Designing a minibinder against an RNA 2',3'-cyclic phosphodiesterase

The target is an RNA 2',3'-cyclic phosphodiesterase from Betaproteobacteria, or possibly one domain of it: MPAAERAAAACRLFLALWPTPAERDELLHYQRRWSWPPGAAPIVAERLHLTLHFIGALPRQRLGEVSAGLQVASEPCEVVLDRAEVWPHGLVVLRATSPPAALQQLHGRLGEALQALGLKPEKRRFRPHVTLARRATGSIPPLASVALRWQLSSYTLVESLAGAAGGYLVRQRYD

The starting binder has 64 residues and forms two helices: MSKREKELLKLLQEIAQLKRDFLKKIKKILKNNSGKEAEEKLKESWEIFQIFMHEYAFALDRFL

Here is the predicted structure of the unmutated complex.
Amino acid sequence: MPAAERAAAACRLFLALWPTPAERDELLHYQRRWSWPPGAAPIVAERLHLTLHFIGALPRQRLGEVSAGLQVASEPCEVVLDRAEVWPHGLVVLRATSPPAALQQLHGRLGEALQALGLKPEKRRFRPHVTLARRATGSIPPLASVALRWQLSSYTLVESLAGAAGGYLVRQRYD
Amino acid sequence: MSKREKELLKLLQEIAQLKRDFLKKIKKILKNNSGKEAEEKLKESWEIFQIFMHEYAFALDRFL
């Protein structure tokens, strides 16, 4: 059996808020203001996002069913990324410390939709954040306070593509 | 070793170190705590570990 046929059998998925080009540029400008230690791995522009749910591996034949089942009610809101933290092992994140009720409700509805699809949403507290870098112990944040505003008007189902040409592919946008 | 192979090895070493540190933290929590306090600390540690593992799972995909 050719390996290419087996390689198409699964997709790796997550649900996310995806920055607009303007929001992404603002994140990149903020990220560049940090002093990163040697060996740090700042997250590249194309991978900056706010994860709603990790889904993981899914048989590709289920992608259409799952994509359709993740259409849930979503109310527009503003998410303010307002606290930079260095987590253990040098994960640098920008948190939304006061997430709006609409975001929390969207996360909850998506969790219920995942369960209805026979998938297991993680039972962890929702800690909305954008990862800025890995291996960044000893990084120095910029002195100024931070408040980056994201307008939640949609959420996305995203596939993490394997291989050297990999990346994140938005499979479905939910407006 | 190619640049790509060096980056993959570094990523795998980070994952291995995360798992070792998680186990060490779990052992310390169980040694120093009991009952509900231990349960809460284990739950928090597990939640943070899951966030790290998901970050690294997606980073690893570009090498598969």
């Amino acid at each position: 059996m050719p390996a290419a046929e087996r390689a198409a059998a699964a997709c790796r998925l997550f649900l996310a808020l995806w920055p607009t080009p303007a929001e992404r540029d603002e994140l990149l400008h903020y990220q560049r203001r940090w002093s990163w230690p040697p060996g740090a791995a700042p997250i590249v522009a194309e991978r900056l996002h706010l994860t709603l749910h990790f889904i993981g591996a899914l048989p590709r034949q289920r992608l259409g069913e799952v994509s359709a089942g993740l259409q849930v009610a979503s109310e527009p809101c503003e998410v303010v990324l307002d606290r930079a933290e260095v987590w253990p092992h040098g994960l640098v994140v920008l948190r939304a410390t006061s997430p709006p009720a609409a975001l929390q409700q969207l996360h909850g509805r998506l969790g219920e939709a995942l369960q209805a699809l026979g998938l297991k949403p993680e039972k962890r507290r929702f800690r909305p954040h954008v990862t800025l870098a890995r291996r960044a112990t000893g990084s120095i944040p910029p002195l100024a306070s931070v408040a980056l505003r994201w307008q939640l008007s949609s959420y996305t189902l995203v596939e993490s593509l394997a291989g050297a040409a990999g990346g994140y592919l938005v499979r479905q946008r939910y407006d | 070793m190619s640049k790509r192979e060096k980056e993959l090895l570094k990523l795998l070493q980070e994952i291995a170190q995360l798992k070792r540190d998680f186990l060490k933290k779990i052992k310390k929590i169980l040694k120093n705590n009991s009952g509900k306090e231990a349960e809460e600390k284990l739950k928090e540690s597990w939640e943070i570990f899951q966030i790290f593992m998901h970050e690294y799972a997606f980073a690893l995909d570009r090498f598969l």

The site is rich in positive charge, with Arg12 on a strand and Arg124, Arg125, Arg127, Arg134 and Arg135 in loops. It also offers aromatic surfaces at Phe14, Phe54 and Tyr168, and along the stretch of Trp87, Pro88 and His89. The binder's second helix makes most of the contacts, while the first lies by the target's His89 and Arg135.

All structures and binding changes here are computed rather than measured. Each round edits the template, meaning the best design so far, and is compared with it.

We begin with Lys43Gln, in the second helix. This form of the binder is predicted to grip the target about as tightly as the template. The lysine has no steady contact to lose, and the glutamine cannot be placed with confidence, so the structure says little. The template is unchanged.

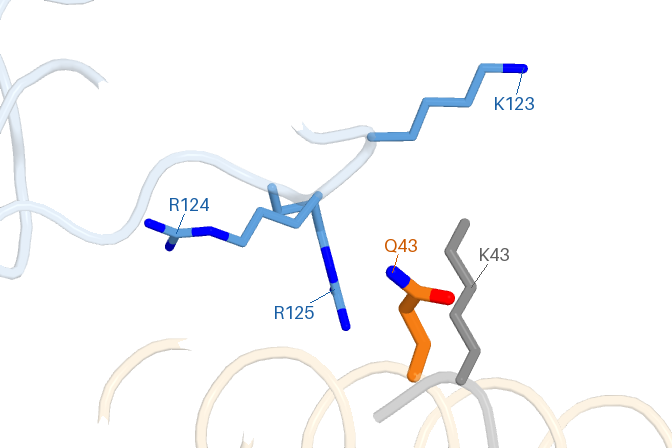
Lys43Gln near target Lys123, Arg124 and Arg125, with the old side chain in gray, the new one in orange and target residues in blue. Here and below, any dashes link polar atoms that lie close in one sampled model; the discussion ignores those that don't recur across predictions.

In the Gln50His variant, predicted recognition of the target is about equal to the template's. The glutamine only grazes the target's Glu122 and Arg124, and the histidine's placement is uncertain. We keep the glutamine.

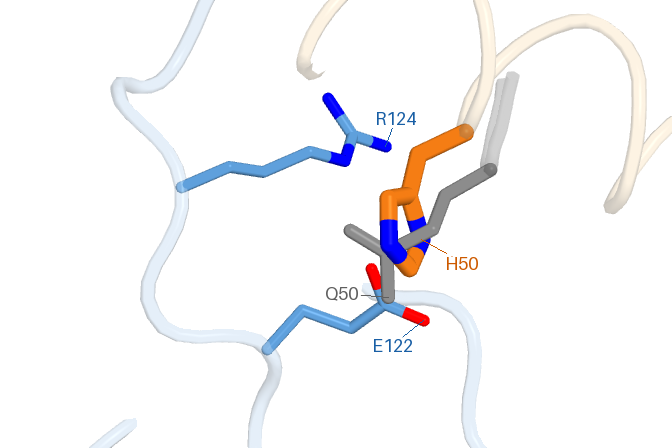
Gln50His with target Glu122 and Arg124.

For the Ile48Phe variant, the interface is computed to bind better. The isoleucine makes no lasting contact, whereas phenylalanine reaches the target's Trp87 and Arg127, and binder Gln50 now rests against Arg124. An aromatic ring suits both an indole and the flat guanidinium group of arginine, so the gain plausibly comes from covering unused surface. Phe48 enters the template.

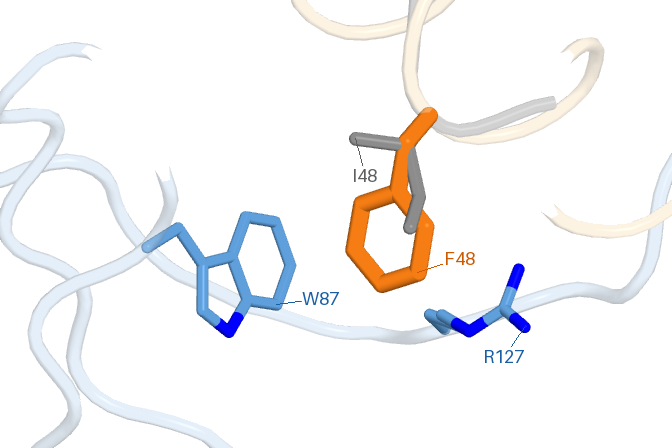
Ile48Phe with target Trp87 and Arg127.

The Arg62Gln form, edited near the C-terminus, is expected to hold the target about as tightly as the template. Glutamine still lies against the target's Arg47 and removes the pairing of two positive charges. The lack of benefit suggests that this repulsion costs little. Arg62 stays.

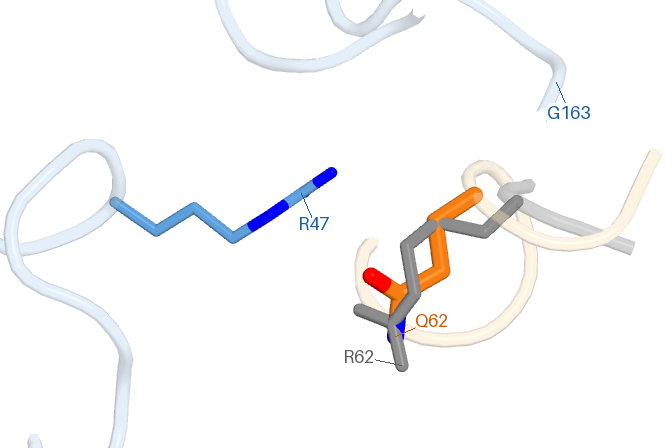
Arg62Gln with target Arg47 and Gly163.

With Asp21Asn, in the first helix, modelled recognition is essentially unchanged. Both side chains lie against the target's His89 and hydrogen-bond to it, so this contact apparently needs no negative charge. The template keeps Asp21.

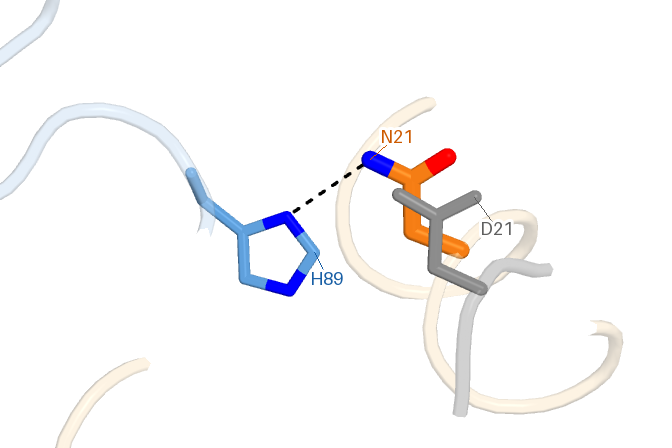
Asp21Asn with target His89.

For the variant combining Glu14Asp and Glu47Asp, the interface is predicted to bind better. Each edit shortens an acidic side chain by one carbon. Binder Asp14 keeps the salt bridge to the target's Arg135 but gives up the one to Arg134. Binder Asp47 retains the packing on Arg124 and the salt bridge to Arg127, and adds a hydrogen bond to the backbone of Arg125.

Shorter side chains have less freedom to lose on binding, which may help, as may the new hydrogen bond. We cannot divide the credit between the edits, and both are carried forward.

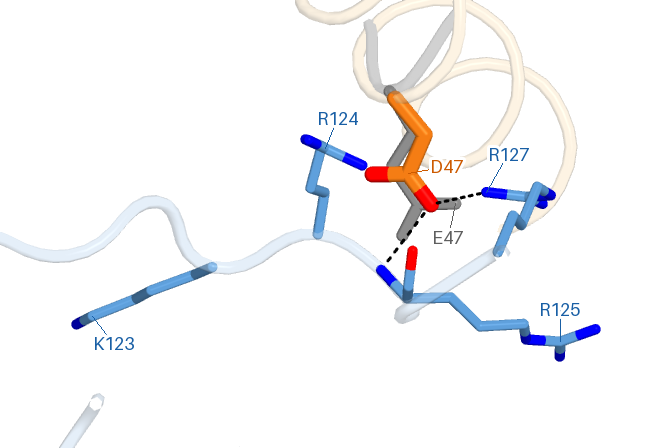
Glu47Asp with target Lys123, Arg124, Arg125 and Arg127.

The form carrying Asp47Thr and His54Gly is computed to grip the target far less tightly. Threonine lacks the charge that pairs with the target's Arg127. Glycine removes the ring that lies on the target's Phe54 and hydrogen-bonds to Glu122, and it also tends to destabilize helices. Either edit could be responsible, and neither new residue has a reliable modelled position. Both are discarded.

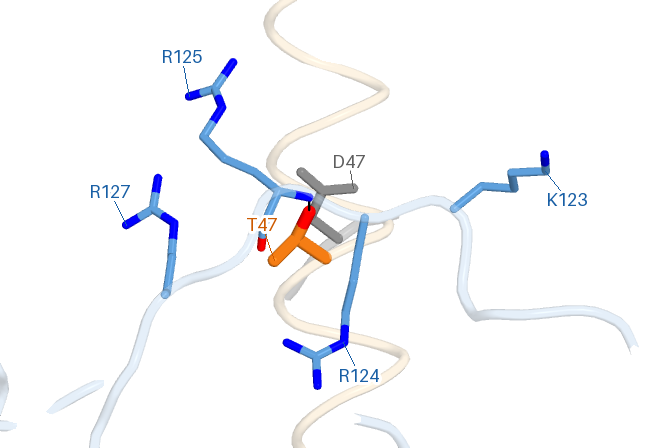
Asp47Thr with target Lys123, Arg124, Arg125 and Arg127.

In the Phe58Leu variant, predicted recognition improves over the template. This second-helix position sits against the target's Phe14, Phe54 and Tyr168, and leucine touches the same rings as phenylalanine does. The contacts alone do not explain the gain, though a smaller side chain that favors helices may fit more comfortably. Leu58 is adopted.

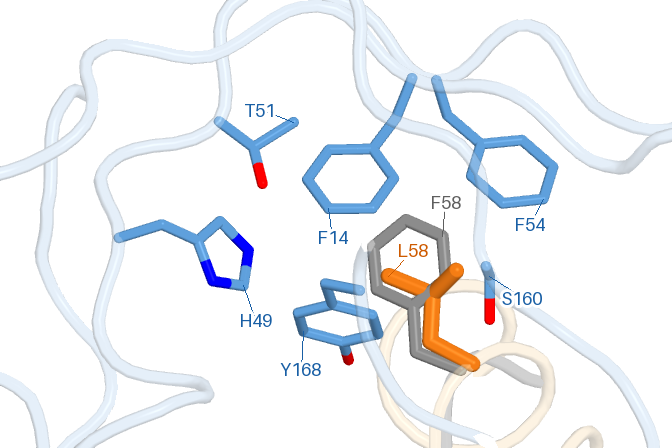
Phe58Leu with target Phe14, His49, Thr51, Phe54, Ser160 and Tyr168.

For Leu18Ile, in the first helix, the modelled interface binds better. Both isomers rest on the target's His89, so there is no new partner to account for the result. Branching closer to the backbone may simply present a better shape to the ring. Ile18 joins the template.

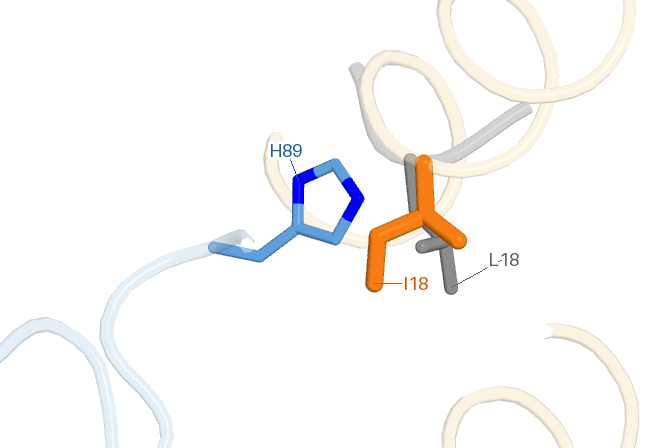
Leu18Ile with target His89.

Lys43Gln now returns on the updated template, and this form is predicted to grip about as tightly as the one with lysine. The glutamine brushes the target's Lys123, Arg124 and Arg125, while binder Asp47 gains packing on Arg125 and Arg127, and binder Gln50 on Arg124. Added contacts evidently need not add predicted affinity. Lys43 remains.

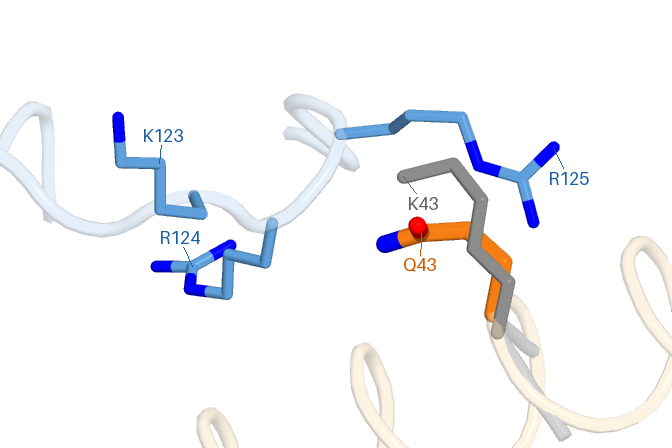
Lys43Gln with target Lys123, Arg124 and Arg125.

In the Leu64Ile variant, computed recognition is on a par with the template. This terminal residue goes from skimming the target's Ala162 and Gly163 to forming a backbone hydrogen bond with Gly163. A bond at a loose chain end may be worth little, and we keep Leu64.

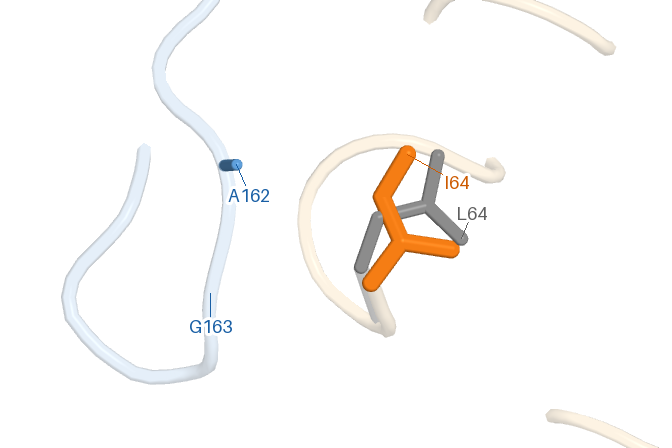
Leu64Ile with target Ala162 and Gly163.

For the Glu7Pro variant, the interface is expected to bind worse. The glutamate has only a glancing contact with the target's Arg134, and proline has no steady contact. The likelier cost is structural, since proline lacks the amide hydrogen that the first helix needs for its backbone bonding. Losing an acid near arginine may also contribute. Glu7 stays.

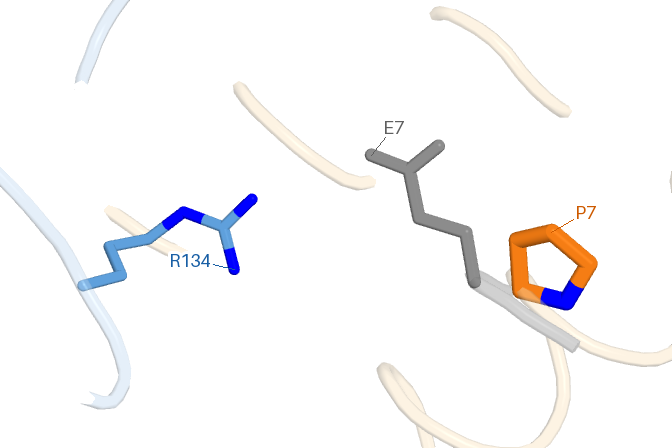
Glu7Pro with target Arg134.

The form with Asp61Glu and Arg62Lys is predicted to hold the target less tightly. Binder Glu61 preserves the salt bridge to the target's Arg12 and the backbone bond to Gly163, but loses the aspartate's packing and hydrogen bond with Ser160. Binder Lys62 keeps a backbone bond to Ala164 and avoids the close approach to Arg47, while binder Ala59 gains contact with Arg134.

Since position 62 has already tolerated glutamine, the longer acid at 61 is the more likely cause, although it is not tested alone. Neither edit is kept.

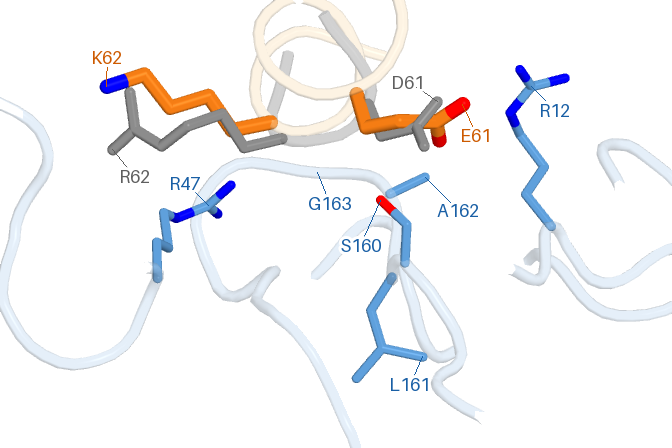
Asp61Glu and Arg62Lys with target Arg12, Arg47, Ser160, Leu161, Ala162 and Gly163.

With Leu11Ile, in the first helix, modelled recognition matches the template's closely. Leucine is only just within reach of the target's Arg134, and isoleucine makes no regular contact, so little seems to be at stake. Leu11 is retained.

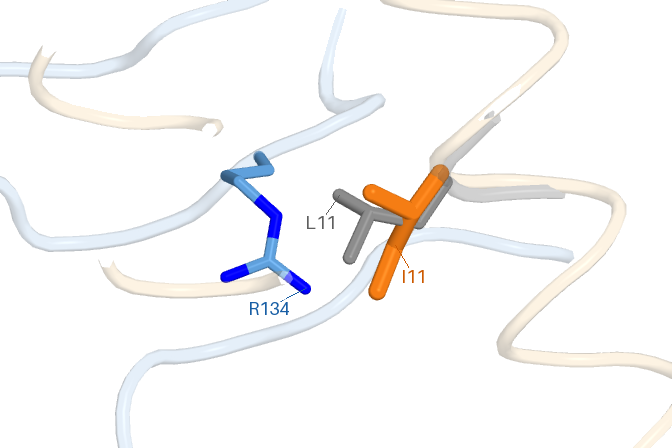
Leu11Ile with target Arg134.

For the variant pairing Phe52Ile with His54Glu, the interface is computed to bind better. Binder Phe52 spreads over the target's Trp87, Pro88, His89 and Leu91, whereas isoleucine touches only Pro88, which binder Phe48 now also reaches. Binder Glu54 still lies on the target's Phe54, but trades the histidine's hydrogen bond to Glu122 for a salt bridge with Arg124.

Another acid suits this basic surface, and a smaller residue at 52 may let Phe48 settle in. Their separate effects are unknown, and both edits pass into the template.

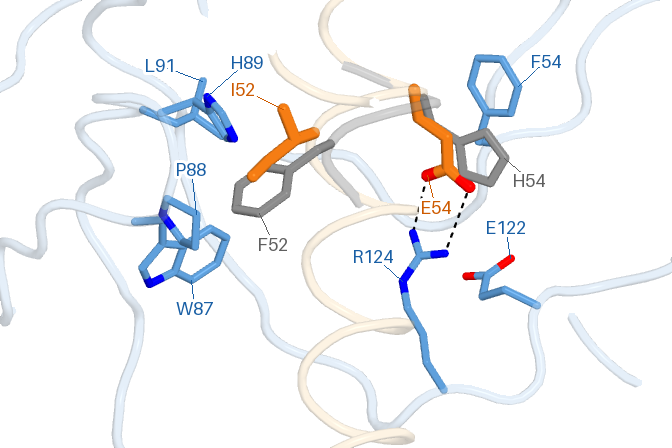
Phe52Ile and His54Glu with target Phe54, Trp87, Pro88, His89, Leu91, Glu122 and Arg124.

The Lys24Glu form, edited in the first helix, is expected to grip about as tightly as the template. Neither side chain engages the target steadily, which suggests that negative charge does little without a nearby partner. Lys24 stays.

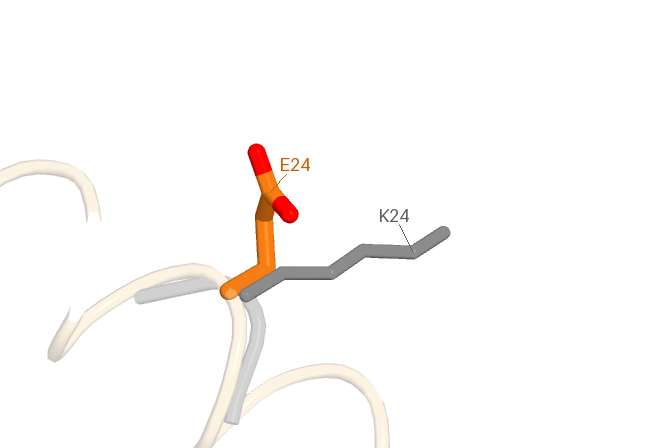
Lys24Glu, with no target residue close enough to be drawn.

In the variant with Leu11Tyr and Asp14Ser, predicted recognition is poorer than in the template. Binder Tyr11 packs against the target's Arg135 and hydrogen-bonds to it, but binder Ser14 loses the salt bridge and hardly reaches that arginine. Elsewhere, binder Glu7 pairs with Arg135, and binder Glu55 gains a salt bridge and a backbone hydrogen bond with Arg134.

These additions may fail to replace a well-placed Asp14, or the bulky tyrosine may carry its own cost. Both edits are dropped.

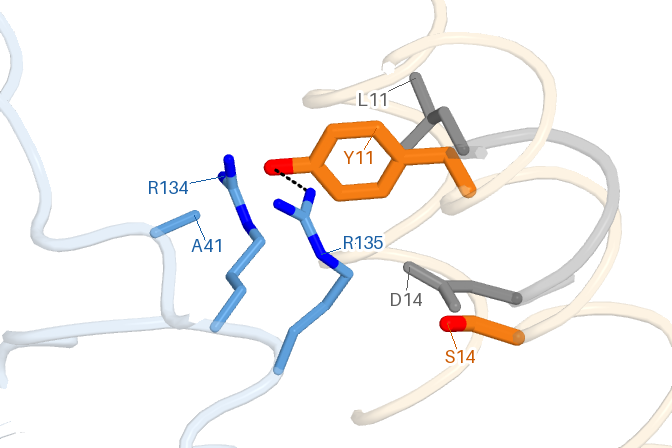
Leu11Tyr and Asp14Ser with target Ala41, Arg134 and Arg135.

For Glu54Trp, the modelled interface binds worse. Tryptophan contacts the target's Phe14, Phe54 and Gly56, but the salt bridge to Arg124 disappears, and binder Leu58 loses its contact with the target's Phe54. The large ring appears to crowd a neighbor as well as remove a useful charge. Glu54 is kept.

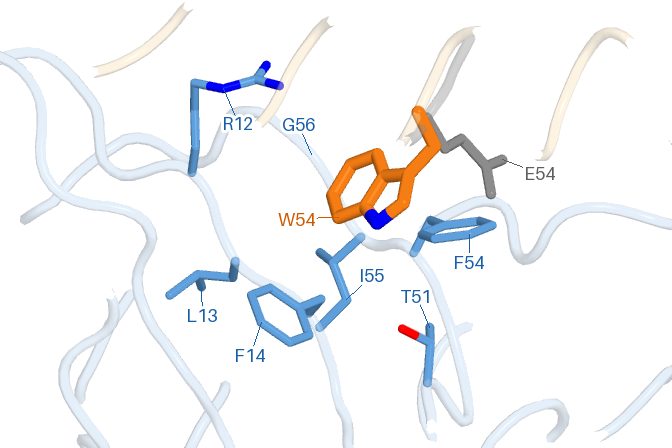
Glu54Trp with target Arg12, Leu13, Phe14, Thr51, Phe54, Ile55 and Gly56.

The best design overall carries Glu14Asp, Leu18Ile, Glu47Asp, Ile48Phe, Phe52Ile, His54Glu and Phe58Leu. It is predicted to bind far better than the starting binder, and its interface is modelled with confidence.

Its sequence is: MSKREKELLKLLQDIAQIKRDFLKKIKKILKNNSGKEAEEKLKESWDFFQIIMEEYALALDRFL

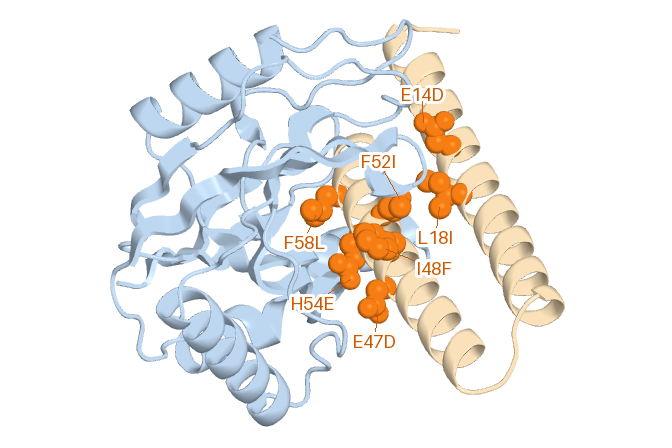
The final complex, with the target in pale blue, the binder in pale orange and side chains that differ from the start as orange spheres.

For this target, the predictions favor acids placed directly against its arginines: binder Asp14 at Arg135, Asp47 at Arg127, Glu54 at Arg124 and Asp61 at Arg12. Aspartate is preferred at 14, 47 and 61, though that evidence comes from paired edits. Binder Glu55 adds a hydrogen bond to the target's Thr131, and either aspartate or asparagine at binder position 21 can bond to His89.

Among the nonpolar contacts, the predictions favor an aromatic ring at binder position 48, against the target's Trp87, Pro88 and Arg127. Medium aliphatic side chains serve elsewhere, with binder Ile18 on His89, Ile51 on Trp87, Ile52 on Pro88 and Leu58 on the target's Phe14 and Phe54. The substitutions tested alone at binder positions 11, 24, 43, 50, 62 and 64 make little computed difference.

The predictions argue against proline within the first helix, tryptophan at binder position 54, and variants that remove the acids facing the target's arginines. Glycine at 54 and a longer acid at 61 are also suspect. The favored binder matches charge and shape at each position, even where a larger side chain would touch more of the target.